# Shaping a helical minibinder against an HPr-related protein

The site posed a problem of mixed chemistry: exposed leucines and a proline lay among serines, backbone polar groups and charged side chains. A binder had to cover the nonpolar surface without stranding the polar groups beside it. The target was an HPr-related phosphotransferase system component from Eubacteriales, and the binder was a 76-residue helical miniprotein. Every structure and binding outcome here was predicted by computation, and none was measured.

Target sequence: MHEMNAEIELHNPDEVKEFVDAASKCDFDIDVWYNRIIVDAKSLLGVLSMDLRQAIHVRCYGFSQEFGRVLERFAARA

Starting binder: SEEEEERDVEIALRLKKRVKERVGEAIERGEDTEELRAHVRMVIEVLRQLAEESPAYAETFESLIRDFERLERRLQ

This is the structural model for those sequences.
């Protein structure tokens, strides 16, 4: 089973909710982390608690083409 | 579970500290607060749902809601 990894930016609460809703539809675990803080991507409070002024890392323990498109939509720019 | 509820309280306390810092910065610098206010409102909504779902921690979540409401008022 493939893992997906991405760096994303969530610029406002609506984007956070959209991301969390999409993550919640996946049947595999998804972690979001920045620095030493790791939260469940399926937890709206958890993701809201992160410093969203920073790009955050996403680790998926599975594969979904649909969720991959969501990750690309929010992909961080270098 | 009680473990998940305790984790939510810990998350909310950490978030309160971060939001308080962001509120202070925004006011000091005269920044546009629209996005920060929207963030605080969404946190309050989530905390209300958690309080409703968790009778054991309802007073704790309600206290946190009041704290975030005070922070929201500072942004007006």
């Amino acid at each position: 089973m493939h893992e997906m990894n991405a760096e994303i930016e969530l610029h406002n609460p609506d984007e956070v909710k959209e991301f969390v809703d999409a993550a919640s539809k996946c049947d595999f675990d998804i972690d979001v982390w920045y620095n030493r803080i790791i939260v469940d991507a399926k937890s709206l409070l958890g993701v809201l608690s992160m410093d969203l002024r920073q790009a955050i890392h996403v680790r998926c323990y599975g594969f979904s083409q649909e969720f991959g498109r969501v990750l690309e939509r929010f992909a961080a720019r270098a | 579970s009680e473990e998940e509820e305790e984790r939510d309280v810990e998350i909310a306390l950490r978030l309160k500290k971060r939001v308080k810092e962001r509120v202070g910065e925004a006011i000091e610098r005269g920044e546009d607060t629209e996005e920060l206010r929207a963030h605080v409102r969404m946190v309050i909504e989530v905390l209300r749902q958690l309080a409703e779902e968790s009778p054991a921690y309802a007073e704790t979540f309600e206290s946190l809601i009041r704290d975030f409401e005070r922070l929201e008022r500072r942004l007006q």

Each trial altered the parent, meaning the best design up to that point, and was compared with it. All changes were in the binder.

## Trial 1: p.Leu15Asn and p.Leu50Val

Leu15, in helix 1, rested against target Ser49, while Leu50, in helix 2, only grazed target Leu45. In the variant with p.Leu15Asn and p.Leu50Val, predicted recognition of the target was poorer, and the parent stayed.

The variant could not be placed reliably on the target. A polar amide near the target's leucines may have been costly to bury, but the two changes were not separated.

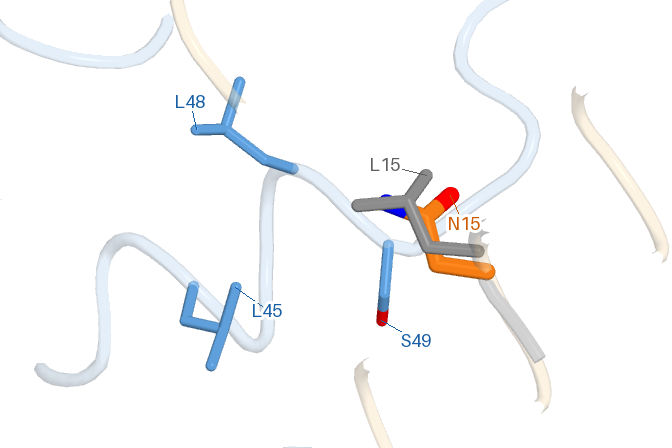
The p.Leu15Asn change near target Leu45, Leu48 and Ser49, with the old side chain gray, the new one orange and target residues blue. These views use one predicted model apiece and draw its polar contacts as dashes; some don't hold up in repeat predictions, and the text doesn't count them.

## Trial 2: p.His39Leu

His39, in helix 2, formed a hydrogen bond to the backbone of target Leu48. With p.His39Leu, the binder was predicted to bind more tightly, and this variant became the parent.

Leu39 lay against target Pro13 and Leu48, and binder Arg14 gained a hydrogen bond to target Ser49. Covering two nonpolar side chains was probably worth more than the histidine's hydrogen bond, which had to compete with water.

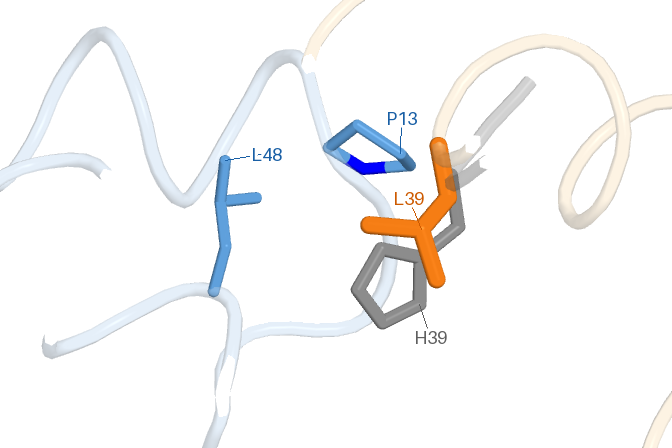
The p.His39Leu change with target Pro13 and Leu48.

## Trial 3: p.Arg22Lys, p.Ala38Phe and p.Leu39Tyr

Arg22, in helix 1, sat near the like charge of target Arg53. In helix 2, Ala38 brushed target Pro13, and Leu39 covered target Pro13 and Leu48. Assessed together, p.Arg22Lys, p.Ala38Phe and p.Leu39Tyr fell far short of the parent in predicted binding and were dropped.

No dependable binding arrangement emerged. Lysine preserved the charge, so crowding by two adjacent aromatic rings was a plausible cause, although no change was tested alone.

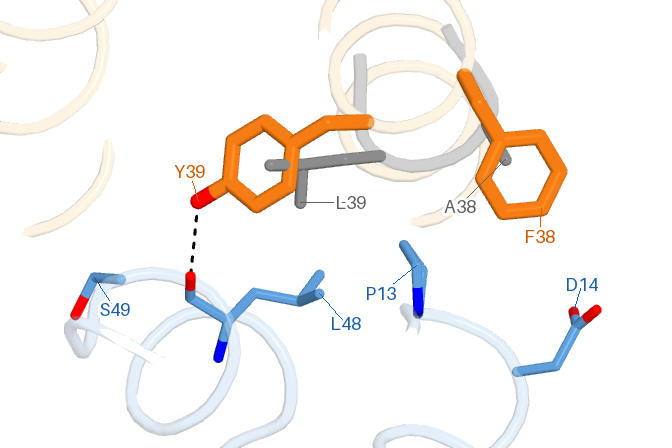
The p.Leu39Tyr and p.Ala38Phe changes with target Pro13, Asp14, Leu48 and Ser49.

## Trial 4: p.Arg14Tyr, p.Arg18Lys and p.Glu25Gln

In helix 1, Arg14 hydrogen-bonded to target Ser49, Arg18 bonded to that residue's backbone, and Glu25 formed a salt bridge with target Arg53. The combination of p.Arg14Tyr, p.Arg18Lys and p.Glu25Gln made little difference to predicted binding, so the parent was retained.

Tyr14 leaned on target Ser49, Lys18 bonded to the backbone of target Ser49 and Met50, and Gln25 had no lasting contact. Lysine could apparently replace arginine as a donor to backbone carbonyls. The salt bridge was either worth little or offset by the other changes.

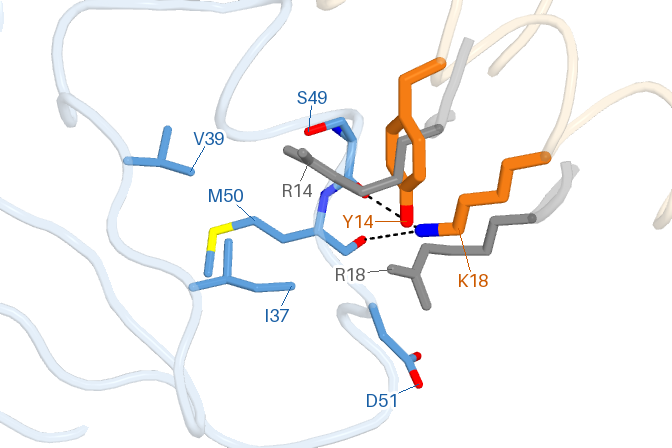
The p.Arg18Lys and p.Arg14Tyr changes with target Ile37, Val39, Ser49, Met50 and Asp51.

## Trial 5: p.Val46Glu

Val46, in helix 2, sat against target Leu44 and Leu45. In the p.Val46Glu variant, modelled recognition of the target improved, and the change was carried forward.

Glu46 kept both contacts, and binder Val43 now met target Leu45. Binder Arg14 lost its bond to target Ser49, and Leu39 lost contact with target Leu48. These contacts did not clearly explain the gain. Glutamate suits a helix better than valine does, and its methylenes can cover leucines while its carboxylate reaches beyond them.

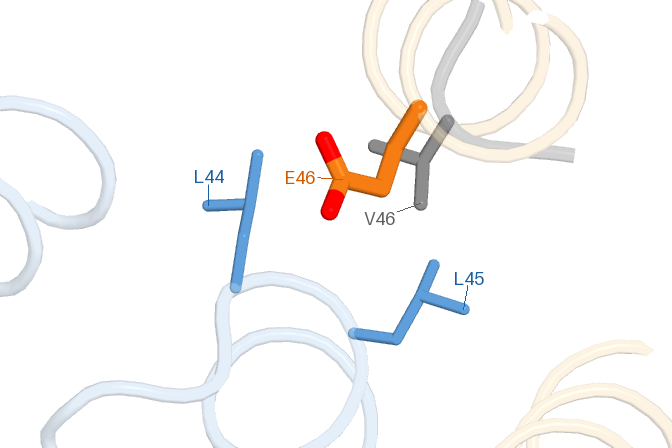
The p.Val46Glu change with target Leu44 and Leu45.

## Trial 6: p.Ala12Ser and p.Glu35Gly

Ala12, in helix 1, lightly touched target Leu45, and Glu35, in helix 2, skimmed target His11, Asn12 and Pro13. With p.Ala12Ser and p.Glu35Gly, the binder appeared in the prediction to bind less tightly, and neither change was kept.

Ser12 still grazed target Leu45, while Gly35 retained only a faint contact with target Pro13. Both replacements favor helices less than the original residues, so either could have loosened the fold.

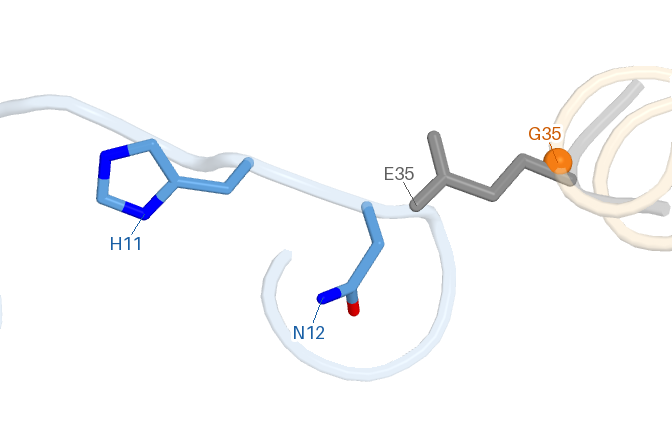
The p.Glu35Gly change with target His11 and Asn12.

## Trial 7: p.Ala12Ser

Here p.Ala12Ser was made alone, again replacing the methyl group at the edge of target Leu45. The variant underperformed the parent in predicted binding and was set aside.

Ser12 made the same marginal contact, and binder Glu25 gained a salt bridge with target Arg53, so the contacts did not explain the loss. A hydroxyl beside leucine or a less stable helix might have been responsible. Since serine alone was enough to lower the prediction, the previous result could not be pinned on glycine.

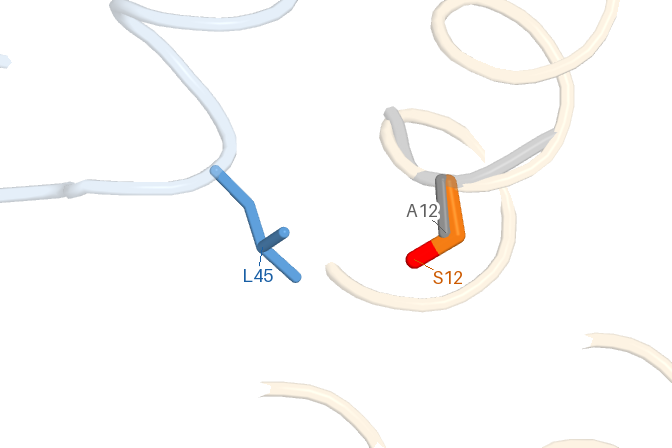
The p.Ala12Ser change with target Leu45.

## Trial 8: p.Leu15Ala, p.Ala38Ser and p.Glu72Leu

Leu15 pressed against target Leu48 and Ser49, Ala38 just reached target Pro13, and Glu72, in helix 3, had no persistent target contact. Together, p.Leu15Ala, p.Ala38Ser and p.Glu72Leu greatly improved predicted binding, and all three entered the parent.

Ala15 touched target Leu45 as well as Leu48 and Ser49, Ser38 hydrogen-bonded to target Lys17, and Leu72 remained off the interface. Binder Arg14 and Arg18 settled against target Ser49, with Arg18 also meeting Met50. Binder Ile11, Met42 and Val43 lost contact with target Gly46, Pro13 and Leu45, respectively.

A smaller residue reaching more of the target suggested that helix 1 had moved closer. The new hydrogen bond may also have helped, and the credit could not be divided.

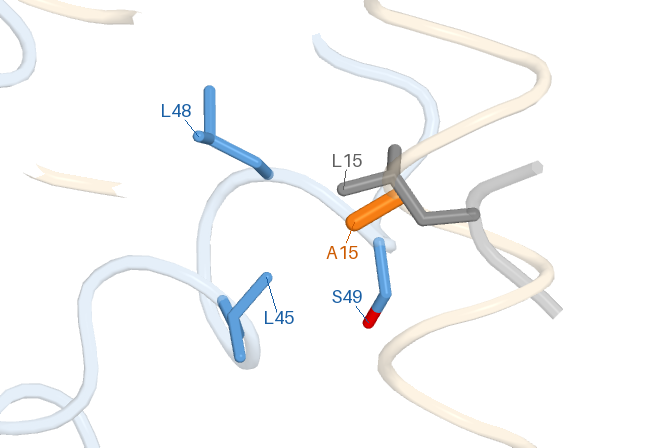
The p.Leu15Ala change with target Leu45, Leu48 and Ser49.

## Trial 9: p.Met42Ala

Met42, in helix 2, lay across target Lys17 and Leu44. In the p.Met42Ala variant, predicted recognition was poorer than in the parent, so methionine stayed.

Ala42 scarcely reached either residue. Helix 1 contacts also rearranged: Ala15 and Arg18 lost target Ser49, Ile11 picked it up, and Arg18 turned to target Pro13 and the Leu48 backbone. Methionine's length was probably needed to cover the leucine and the hydrocarbon stem of the lysine.

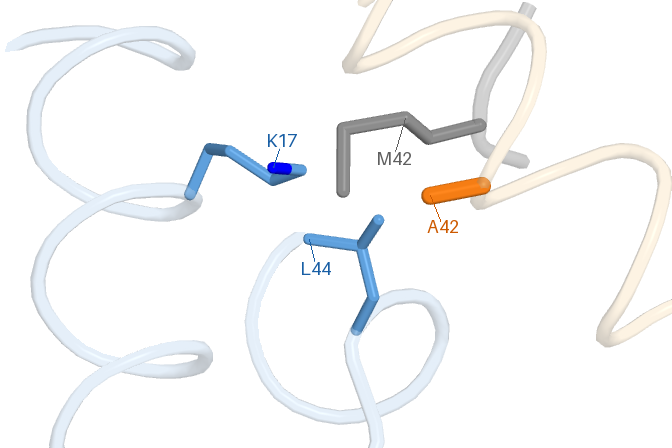
The p.Met42Ala change with target Lys17 and Leu44.

## Trial 10: p.Ala56Glu

Ala56 lay in a binder loop and made no sustained target contact. With p.Ala56Glu, the binder was expected to bind about as tightly as the parent, which was retained.

Glu56 also stayed clear of the target, where its charge could presumably remain in water.

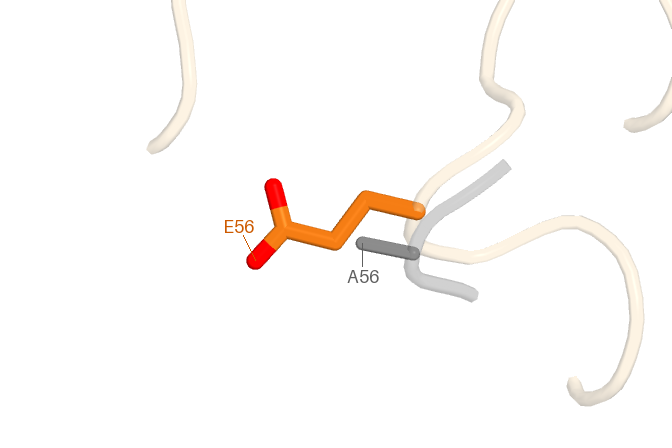
The p.Ala56Glu change, with no target residue near enough to draw.

## Trial 11: p.Asp8Asn

Asp8, in helix 1, had touched target Leu45 in the starting design but had no stable contact in this parent. When p.Asp8Asn was assessed, its predicted binding fell below the parent's, and it was discarded.

Asn8 made no stable contact either. Binder Ala15 lost target Leu45 and Ser49, Arg18 traded its backbone bond from target Ser49 to Leu48 and met Pro13, and Ile11 reached target Ser49. Removing the charge may have altered the seating of helix 1 indirectly, but no direct contact accounted for it.

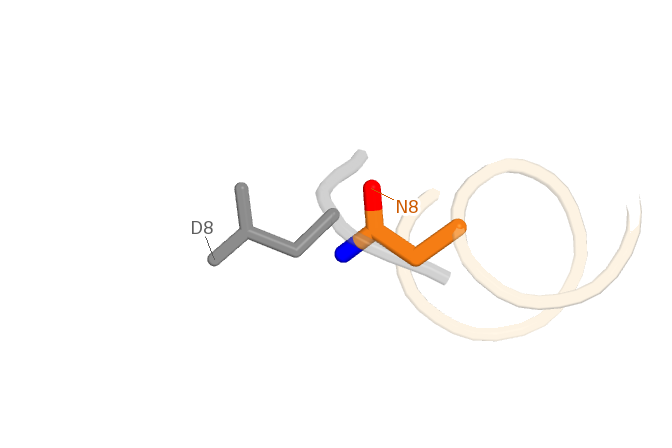
The p.Asp8Asn change, with no target residue in drawing range.

## Trial 12: p.Glu6Arg

Glu6, early in helix 1, did not engage the target. The p.Glu6Arg change probably made no difference to binding, going by the prediction, and was not adopted.

Arg6 found no target partner either. Even charge reversal was tolerated here, likely because the side chain faced solvent.

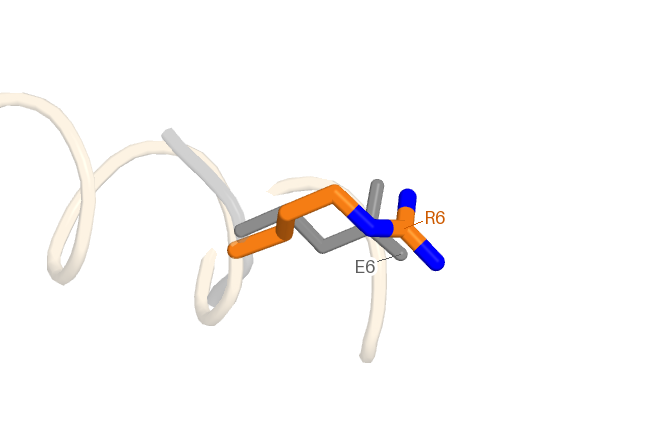
The p.Glu6Arg change, with no target residue close enough to show.

## Trial 13: p.Met42Ser

The p.Met42Ser change replaced the helix 2 methionine that covered target Lys17 and Leu44. Computed recognition of the target was poorer in this variant, and the parent stood.

Ser42 made only glancing contact with both, and helix 1 contacts rearranged as they had with alanine. That a polar and a nonpolar short residue behaved alike pointed to lost reach as the shared cause.

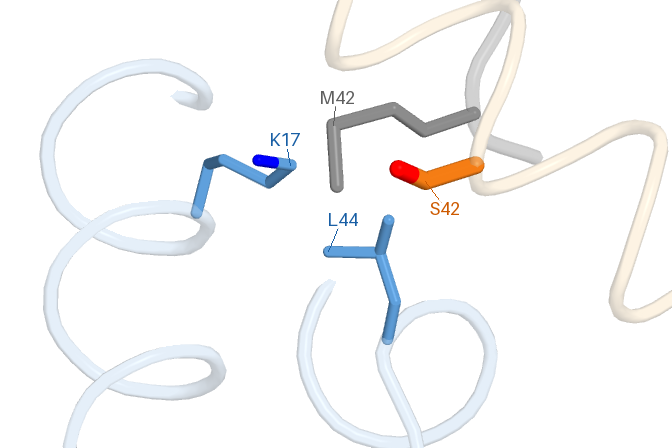
The p.Met42Ser change with target Lys17 and Leu44.

## Trial 14: p.Arg14Ser, p.Glu35Arg and p.Glu46Tyr

Arg14 rested on target Ser49, and Glu35 lay against target Pro13 and Asp14 despite sharing the latter's charge. By now Glu46 both covered target Leu44 and Leu45 and hydrogen-bonded to their backbone and to target Ser43. With p.Arg14Ser, p.Glu35Arg and p.Glu46Tyr, the binder was predicted to bind far less tightly, and all three were rejected.

The binder shifted on the target. Ser14 lost contact, Arg35 bonded to the backbone of target His11, and Tyr46 kept only its contact with target Leu45. Binder Ala15 left target Leu48, Arg18 moved toward target Ile37, and Arg22 paired with target Asp51, close to the like-charged Arg53.

Tyrosine could not reproduce a carboxylate accepting several hydrogen bonds at once. That was a likely contributor, though it was not isolated.

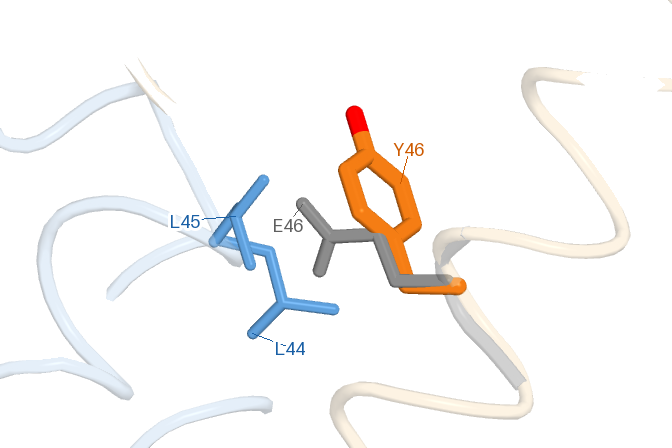
The p.Glu46Tyr change with target Leu44 and Leu45, the old binder laid onto the new pose.

## Trial 15: p.Val43Ala and p.Leu50His

In helix 2, Val43 sat against target Leu44, and Leu50 grazed target Leu45. Assessed as a pair, p.Val43Ala and p.Leu50His outperformed the parent in predicted binding and were carried forward.

Ala43 lightly touched target Leu44, Leu45 and Leu48, while His50 stayed marginal to target Leu45. Binder Leu39 gained contact with target Val16, and Glu46 fitted against target Ser43. Trimming the branched valine may have let helix 2 settle closer, although histidine could also have contributed.

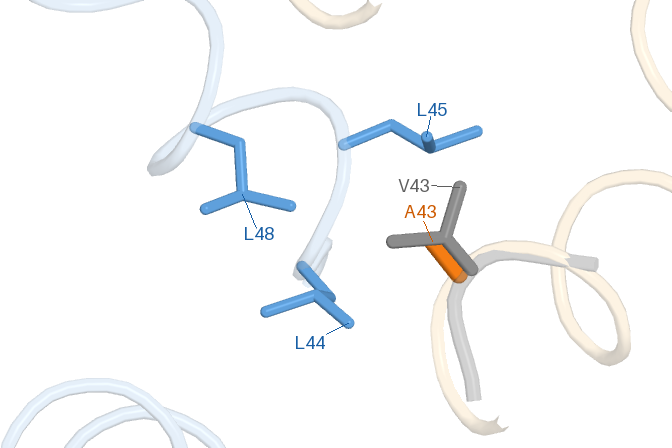
The p.Val43Ala change with target Leu44, Leu45 and Leu48.

## Trial 16: p.Ile11Met, p.Arg22Asn and p.Leu36Gln

In helix 1, Ile11 covered target Leu45 and Arg22 had no regular target contact; in helix 2, Leu36 met target Pro13. The combination of p.Ile11Met, p.Arg22Asn and p.Leu36Gln impaired predicted binding, and the parent was kept.

Met11 touched target Leu45 and Gly46, Asn22 stayed unengaged, and Gln36 still met target Pro13. The contacts offered no clear explanation. A more flexible residue at 11, weaker helix propensity at 22 or added polarity beside the proline could each have carried a cost.

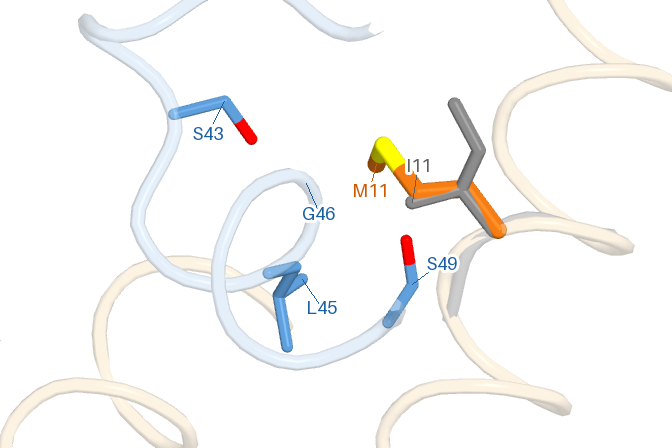
The p.Ile11Met change with target Ser43, Leu45, Gly46 and Ser49.

## The resulting design

The best design came from trial 15 and carried p.Leu15Ala, p.Ala38Ser, p.His39Leu, p.Val43Ala, p.Val46Glu, p.Leu50His and p.Glu72Leu. Its interface was modelled with confidence, and its predicted binding was far better than that of the starting design.

Final binder: SEEEEERDVEIALRAKKRVKERVGEAIERGEDTEELRSLVRMAIEELRQHAEESPAYAETFESLIRDFERLLRRLQ

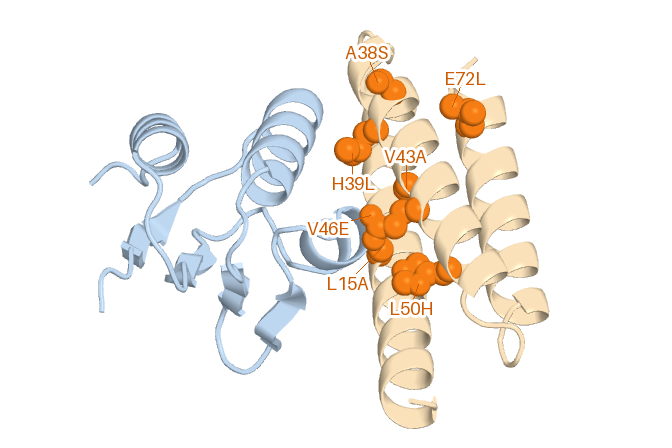
The final complex, with the target pale blue, the binder pale orange and side chains that differ from the start as orange spheres.

## What the predictions favored for this target

The predictions favored close nonpolar coverage by two helices. Binder Leu39 spanned target Pro13, Val16, Lys17, Leu44 and Leu48, and a long side chain at binder position 42 covered target Lys17 and Leu44. Binder Ile11 and Leu47 covered target Leu45, Val19 met target Leu48, and Leu36 met target Pro13. Alanine suited binder positions 15 and 43, facing the protruding leucines, although both arrived alongside other changes.

Polar residues were favored where they had partners. Binder Glu46 engaged target Ser43 and the Leu44 and Leu45 backbone, and Ser38 bonded to target Lys17. A long, basic donor at binder position 18 reached the backbone of target Ser49 and Met50.

The clearest changes to avoid were shortening binder Met42, placing serine at 12 and replacing Asp8 with asparagine, each of which lowered predicted binding alone. Aromatic replacements at binder positions 38, 39 and 46, and asparagine at 15, were suspect only as parts of combinations. Added charge at binder position 56 and reversed charge at 6, both off the interface, left predicted binding essentially unchanged.